Computed redesign of a minibinder against YtxJ from Croceimicrobium

A binder for this site has to satisfy several kinds of surface at once. The target presents an exposed strand whose backbone can pair with another strand, flanked by side chains that are mostly polar, with a tyrosine and a valine among them. At one end lies a loop rich in acidic groups. At the other, a helix sets a leucine among acidic residues and a lysine. Greasy side chains therefore have only small patches to cover, and charged ones must meet the right partner.

The target is the bacillithiol system redox-active protein YtxJ from Croceimicrobium, and the sequence used may be one domain of it. The binder is a 72-residue minibinder. Structures and outcomes alike are computed: each verdict condenses how a structure prediction model saw the interface, and nothing was measured in a laboratory.

Target sequence: MNIRTLTDPAQFEEIDQVSEQEFAIIFKHSTRCVISAMAWNRLQRDWDEHLSDLPVYFLDLIKYRTTSDAVSRHYGVDHESPQLILLKEGRVQYQTSHNGINVKDIKELVNG

Starting binder sequence: GRRVRMAHRTHKGLLYVLVLDEDGNWMKLAAFAEDAGERALDFARARIARMYGAEVEDNDEEDEEVEEALRQ

The predicted pose of the binder on its target:
């Protein structure tokens, strides 16, 4: 799994550039939420070779609340916790939250 | 068989898909690119069918409760 950290809105330019050639993911994590930890663990456990190089930007939304708010404004997507946002060419292709966060759906969207 | 209702709406430039839960509340399930079209809806129907073990029934009527759920 290609994990990067998202802590600062200045990084949105990098994320948008990375997403021009391939997909990029923003994953919003809450350190106060068991559901968020379960979703993150599920992503890591089930991640496979078909997604090997897809960058996943991990955002601790409790620690970096301002950055979390900026994600919603910059990408035009309402906040959820936990939340997965799939980007291509700097635009939202798919967003889901909670129990909807799973690798099978991501593989279908990326490879379909 | 069991039936579960689905709705979809464009909201703030995204195509949102909602599902009606057993308590009678519309819940946001996922959002897609606004122009994702029928493929996104087919994807959403398949996922809902798996989640609930049920046939999916599209709600194509005006529904103020769907609109309120989107504003939440």
């Amino acid at each position: 799994m290609n994990i990067r950290t998202l802590t600062d809105p200045a990084q949105f330019e990098e994320i948008d550039q990375v997403s021009e050639q391939e997909f990029a993911i923003i994953f919003k994590h809450s350190t106060r939420c068991v559901i968020s930890a379960m979703a993150w663990n599920r992503l890591q456990r089930d991640w496979d070779e078909h997604l090997s190089d897809l960058p996943v930007y991990f955002l601790d939304l409790i620690k970096y609340r301002t950055t979390s708010d900026a994600v919603s404004r910059h990408y035009g997507v309402d906040h959820e916790s936990p939340q997965l946002i799939l980007l291509k060419e700097g635009r939202v292709q798919y967003q889901t939250s909670h129990n909807g966060i799973n690798v099978k759906d991501i593989k279908e969207l990326v490879n379909g | 068989g069991r039936r579960v209702r689905m709705a979809h709406r464009t909201h703030k430039g995204l195509l949102y898909v909602l599902v009606l839960d057993e308590d009678g509340n519309w819940m946001k399930l996922a959002a897609f690119a606004e122009d994702a079209g029928e493929r996104a809806l087919d994807f959403a129907r398949a996922r809902i069918a798996r989640m609930y073990g049920a046939e999916v029934e599209d709600n194509d009527e005006e529904d103020e409760e769907v609109e309120e759920a989107l504003r939440q």

In the starting model, binder residues Leu29, Ala31 and Ala33 made backbone hydrogen bonds to target Thr96, Gln95 and Gln93. Binder Lys12 and Lys28 formed salt bridges with target Asp78, and Leu14 packed against target Val77 and Val92. Binder Phe32 covered target Tyr94. From the binder's first helix, Phe43 packed on target Tyr94, Asp105, Glu108 and Leu109, while Arg47 and Arg50 both paired with Asp105.

The first round combined A30Q + A31N + R50E, two changes on the pairing strand and one on the helix. The variant was predicted to bind far more weakly than the parent sequence, which was kept. Ala30 had made only marginal contact with target Tyr94, Gln95 and Thr96, Ala31 had paired with Gln95 through its backbone, and Arg50 had bridged to Asp105. The model found no reliable placement for the variant, so its new contacts cannot be read. Placing a negative charge near Asp105 probably did not help, but the three changes cannot be separated.

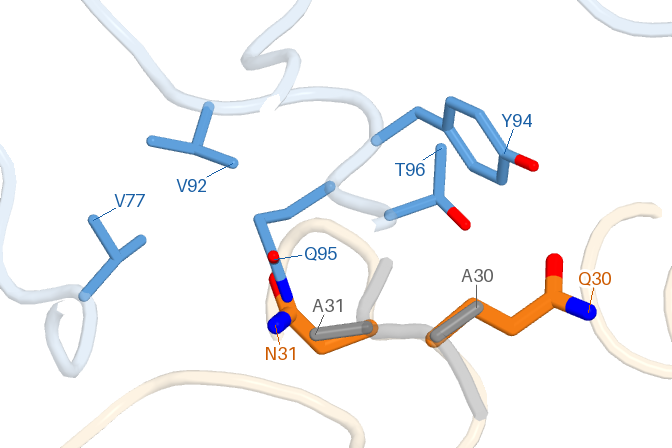
Close-up of A30Q and A31N, with the old side chains gray, the new ones orange and target residues Val77, Val92, Tyr94, Gln95 and Thr96 blue. In every panel, a dashed line is a polar contact in that particular model; a bond that most other predictions lack is treated as absent in the text.

K28Y + F32Q + F43N came next, touching two strand positions and the helix. This combination underperformed the parent sequence in silico by a wide margin and was dropped. The parent used Lys28 for a salt bridge to target Asp78, Phe32 to cover Tyr94, and Phe43 to pack on the target helix. Again no dependable pose emerged. The changes removed one positive charge and two aromatic rings, a plausible reason for the loss, though not one that singles out a culprit.

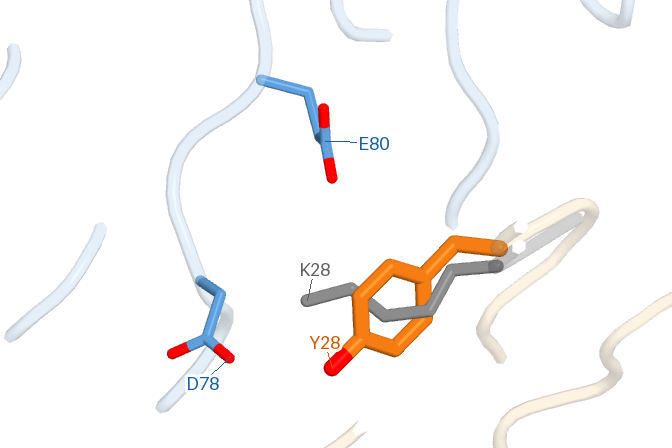
Close-up of K28Y, laid onto the earlier design's pose, near target residues Asp78 and Glu80.

In the following round A30Y was tested alone. It was predicted to bind far more weakly, and the parent sequence stayed in place. Ala30 sits on the pairing strand and only grazed target Tyr94, Gln95 and Thr96. With tyrosine there, the model no longer placed the binder with confidence. The likeliest reason is size: a large ring replaced a methyl group where the strands run close together.

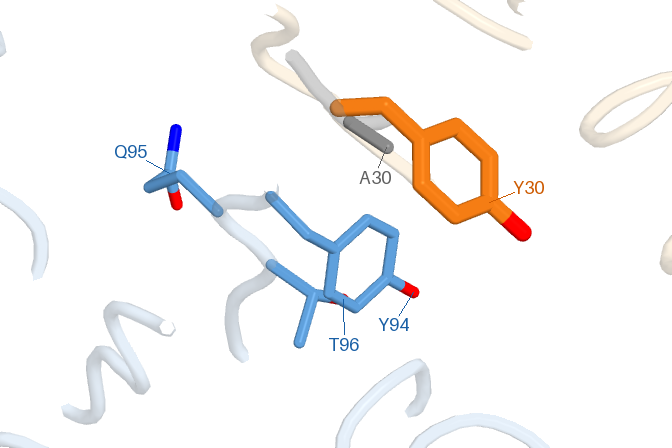
Close-up of A30Y near target residues Tyr94, Gln95 and Thr96.

The next single change was F43H, on the binder's first helix. In silico it underperformed the parent sequence, which was retained. Phenylalanine had packed on target Tyr94, Asp105, Glu108 and Leu109. Histidine kept the packing on Asp105 and Leu109 and gained a hydrogen bond to Glu108, but lost Tyr94. Histidine is aromatic but more polar, so the new hydrogen bond probably did not repay the lost nonpolar contact.

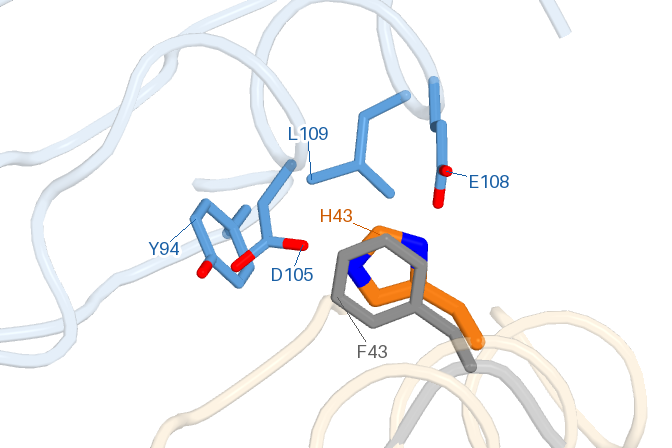
Close-up of F43H near target residues Tyr94, Asp105, Glu108 and Leu109.

F43I put a different side chain at the same place. Its predicted binding was about level with the parent sequence, so it was not carried forward. Isoleucine still packed on target Asp105, Glu108 and Leu109, though not on Tyr94. Elsewhere, binder Phe32 reached Leu109, and Arg39 gained a hydrogen bond to the backbone of Glu108 and packing on Gly112, while Leu14 lost Val77. Isoleucine is nonpolar like phenylalanine, which may be why the exchange cost so little.

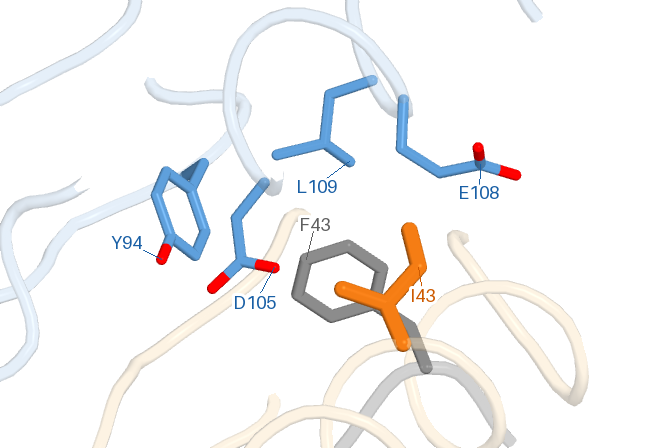
Close-up of F43I near target residues Tyr94, Asp105, Glu108 and Leu109.

L14I + F32Q + R50Y spread its changes over two strands and the helix. It was predicted to bind far more weakly, leaving the parent sequence unchanged. Leu14 had packed on target Val77 and Val92, Phe32 on Tyr94, and Arg50 had bridged to Asp105. The variant had no trustworthy pose from which to judge replacements. Swapping leucine for isoleucine is mild. Losing an aromatic ring and a positive charge is less so, but the blame remains shared.

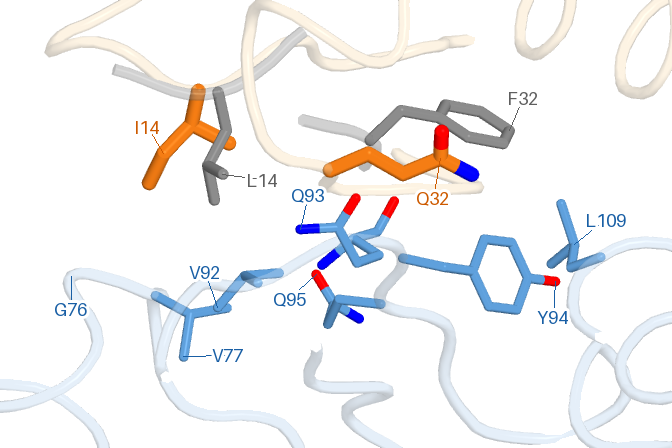
Close-up of L14I and F32Q, laid onto the earlier design's pose, near target residues Gly76, Val77, Val92, Gln93, Tyr94, Gln95 and Leu109.

L29K then placed a charge on the pairing strand. The model rated it about equal to the parent sequence, which was kept. Residue 29 touches target Thr96 through its backbone, and that hydrogen bond survived. The only listed loss was binder Arg47's packing on Gly100. Because the contact belongs to the backbone, the nature of the side chain probably mattered little here.

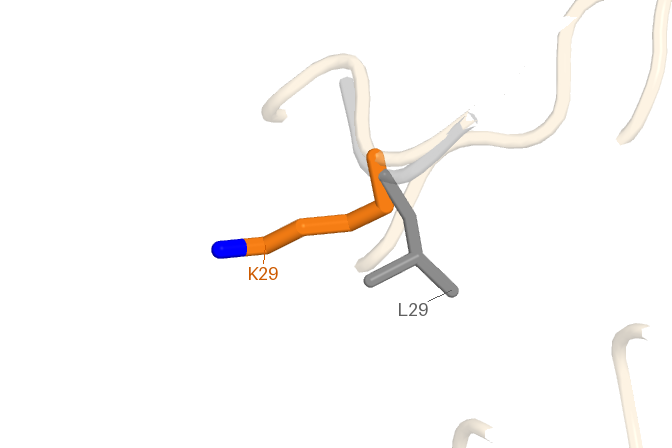
Close-up of L29K, where no target residue is close enough to be drawn.

A31L enlarged a neighboring strand residue. The variant was predicted to bind more weakly, and the parent sequence held its place. The backbone pairing with target Gln95 remained, and the leucine side chain added packing on that same residue. Meanwhile, binder Leu14 lost its contact with Val77. The larger side chain may have disturbed its surroundings, giving up one nonpolar contact to gain another against a polar residue.

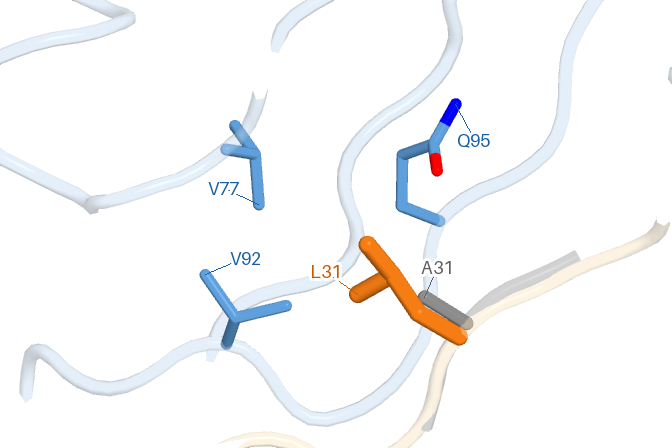
Close-up of A31L near target residues Val77, Val92 and Gln95.

F32W + R50W + L70Y introduced three large aromatic groups. Together they underperformed the parent sequence in silico by a large margin and were set aside. Trp32 still covered target Tyr94, and Tyr70 grazed Asp78 much as Leu70 had. Trp50, however, had no lasting contact with the target, whereas Arg50 had bridged to Asp105. Lys12 also lost its salt bridge with Asp78, and Phe43 lost Tyr94, while Ala30 gained packing on Thr96. The loss of charge pairing fits the result, but no single change can be held responsible.

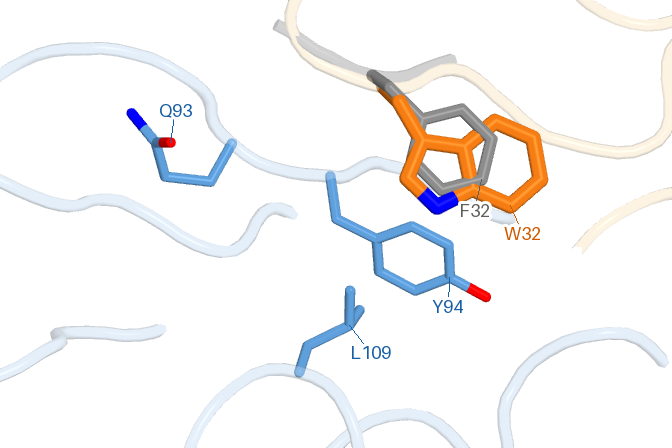
Close-up of F32W near target residues Gln93, Tyr94 and Leu109.

R47V was tried by itself on the helix. It outperformed the parent sequence in silico and became the new parent. Arg47 had appeared well used, with hydrogen bonds to target Tyr94 and Thr96, packing on Gly100 and a salt bridge to Asp105. Valine kept only a slight touch on Asp105. The contacts therefore do not explain the gain. One possibility is that the smaller, uncharged side chain spared the cost of stripping water from arginine.

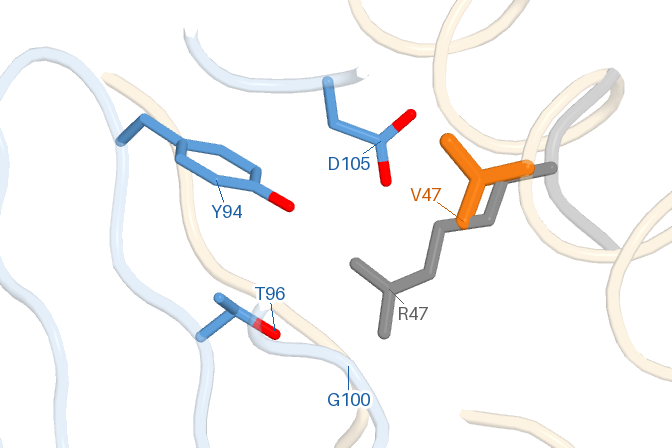
Close-up of R47V near target residues Tyr94, Thr96, Gly100 and Asp105.

With Val47 in place, L29F + F32L + R50K was tested. It was predicted to bind far more weakly than the updated parent sequence and was rejected. Most direct contacts survived: the backbone bond from residue 29 to target Thr96, packing of residue 32 on Tyr94, and the salt bridge from residue 50 to Asp105. Ala33 even gained packing on Gln93, while Lys28 lost a salt bridge with Glu80. That single loss seems too small to account for so large a drop, which the contacts leave largely unexplained.

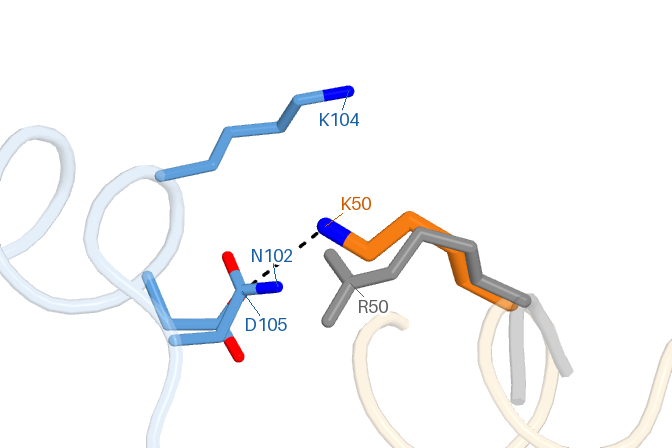
Close-up of R50K near target residues Asn102, Lys104 and Asp105.

A33P followed, in the loop just after the pairing strand. The model predicted tighter binding, and the change was carried forward alongside Val47. Ala33 had formed a backbone hydrogen bond with target Gln93. Proline gave that up and packed on Gln93 instead. Its larger nonpolar ring offers more surface than a methyl group, which may have more than made up for the lost bond.

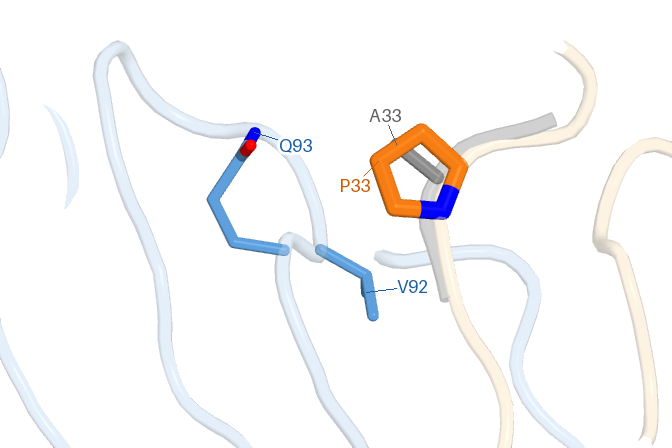
Close-up of A33P near target residues Val92 and Gln93.

A30V + R50W + M51H altered the strand and two adjacent helix positions. The variant was predicted to bind far more weakly, so the parent sequence remained. In that parent, Ala30 packed on target Tyr94, Arg50 bridged to Asp105, and Met51 packed on Asn99 and Gly100. No confident arrangement was found for the variant. Trp50 gave up the positive charge facing Asp105, a likely handicap, but the changes were not tested apart.

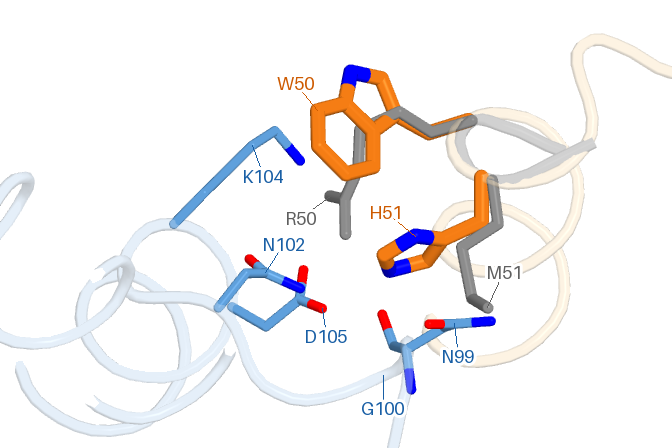
Close-up of R50W and M51H near target residues Asn99, Gly100, Asn102, Lys104 and Asp105.

K12E + Y16W + V47S worked at both ends of the interface. In silico it fell far behind the parent sequence and was discarded. Glu12 put a negative charge close to target Asp78, where Lys12 had formed a salt bridge. Trp16 packed on Asp78 and Gln95, but the hydrogen bond from Tyr16 to the backbone of Asp78 was gone. Ser47 gained a hydrogen bond to Asp105. Nearby, His11 lost its hydrogen bond to Asp78 and Met51 its packing on Gly100, while Ala31 gained packing on Gln95 and Arg50 on Lys104. Repulsion between like charges at Asp78 is a reasonable suspect, though not an isolated one.

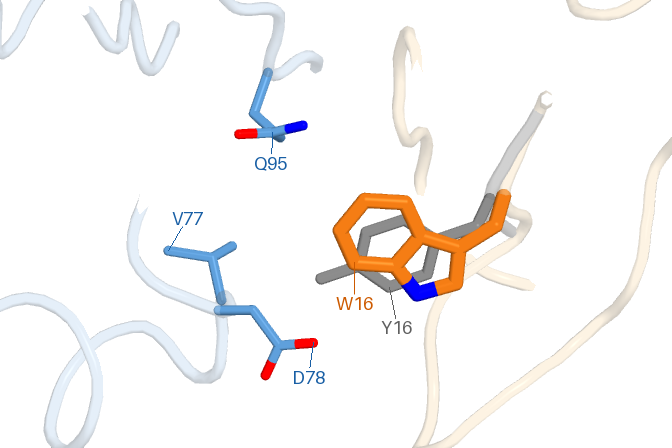
Close-up of Y16W near target residues Val77, Asp78 and Gln95.

F43N returned to the helix position, this time alone. It was predicted to bind far more weakly, and the parent sequence was kept. Where phenylalanine had packed on Tyr94, Asp105, Glu108 and Leu109 of the target, asparagine only brushed Glu108 and Leu109. His11 also lost its bond to Asp78, and Met51 its packing on Gly100. A small polar amide probably cannot replace the nonpolar surface of the ring.

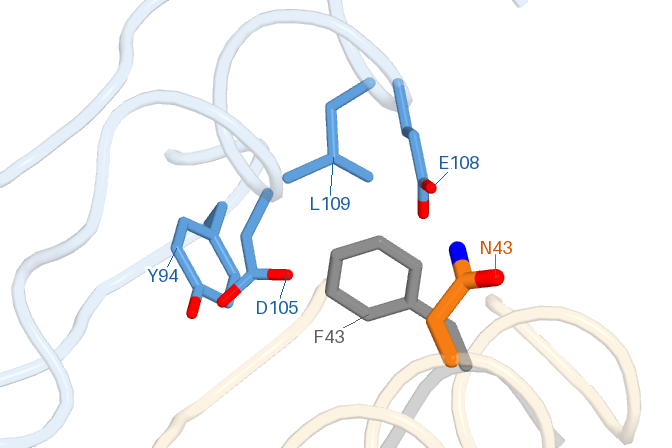
Close-up of F43N near target residues Tyr94, Asp105, Glu108 and Leu109.

T10E + K12R + L29Q changed a residue with no steady target contact, a charged loop residue and a strand residue. The combination outperformed the parent sequence in silico and was adopted. Arg12 preserved the salt bridge with target Asp78, as expected for another positive side chain, and Gln29 kept the backbone hydrogen bond to Thr96. Glu10, like Thr10, had no steady contact. The listed contacts thus show what was conserved, not where the gain arose, and the credit cannot be divided.

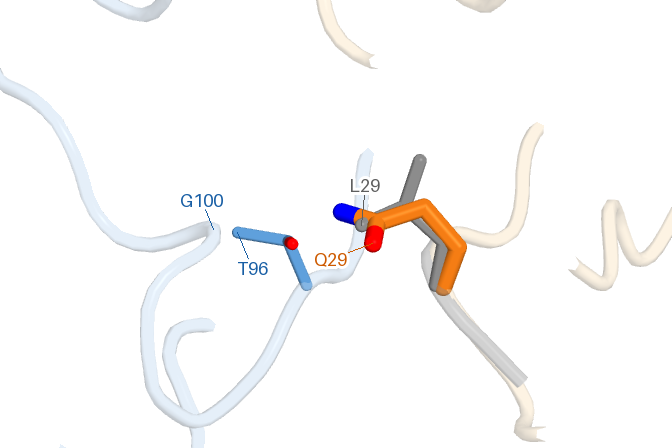
Close-up of L29Q near target residues Thr96 and Gly100.

That last variant was the best design overall, carrying T10E, K12R, L29Q, A33P and R47V. It was predicted to bind far more tightly than the starting binder, with a confidently modelled interface.

Final binder sequence: GRRVRMAHREHRGLLYVLVLDEDGNWMKQAAFPEDAGERALDFARAVIARMYGAEVEDNDEEDEEVEEALRQ

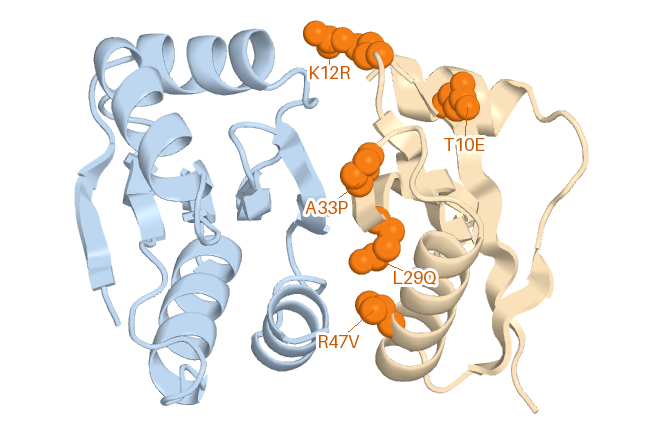
The whole final complex, with the target pale blue, the binder pale orange and the side chains that differ from the start shown as orange spheres.

Taken together, the predictions favor a binder that treats each part of this target differently. Against the target helix, position 43 needs a sizeable nonpolar side chain: phenylalanine and isoleucine scored alike, histidine was worse and asparagine far worse. This is the best supported lesson, because each was tested alone. Position 47 favored valine over arginine, a reminder that more polar contacts need not mean tighter predicted binding.

Along the pairing strand, the backbone does much of the work. Position 30 favors alanine: tyrosine failed alone, and glutamine and valine appeared only in losing combinations. Position 31 also favors alanine, since leucine alone was worse. Position 29 is more tolerant. Lysine was neutral, and glutamine belonged to a winning combination, although phenylalanine belonged to a losing one. At position 33, proline was preferred to alanine.

Near the acidic loop, positive side chains at positions 12 and 28 suit Asp78. Arginine at 12 came in a winning set and glutamate in a losing one, while the only replacement at 28, tyrosine, also came in a losing set. None of these was isolated. The same caution applies to keeping Leu14, Tyr16, Phe32, Arg50 and Met51, whose replacements were tried only in losing combinations. What the predictions advise against most clearly is bulk at position 30 and a polar side chain at position 43. Negative charge facing Asp78 or Asp105 is also best avoided, though the evidence for that comes only from combined changes.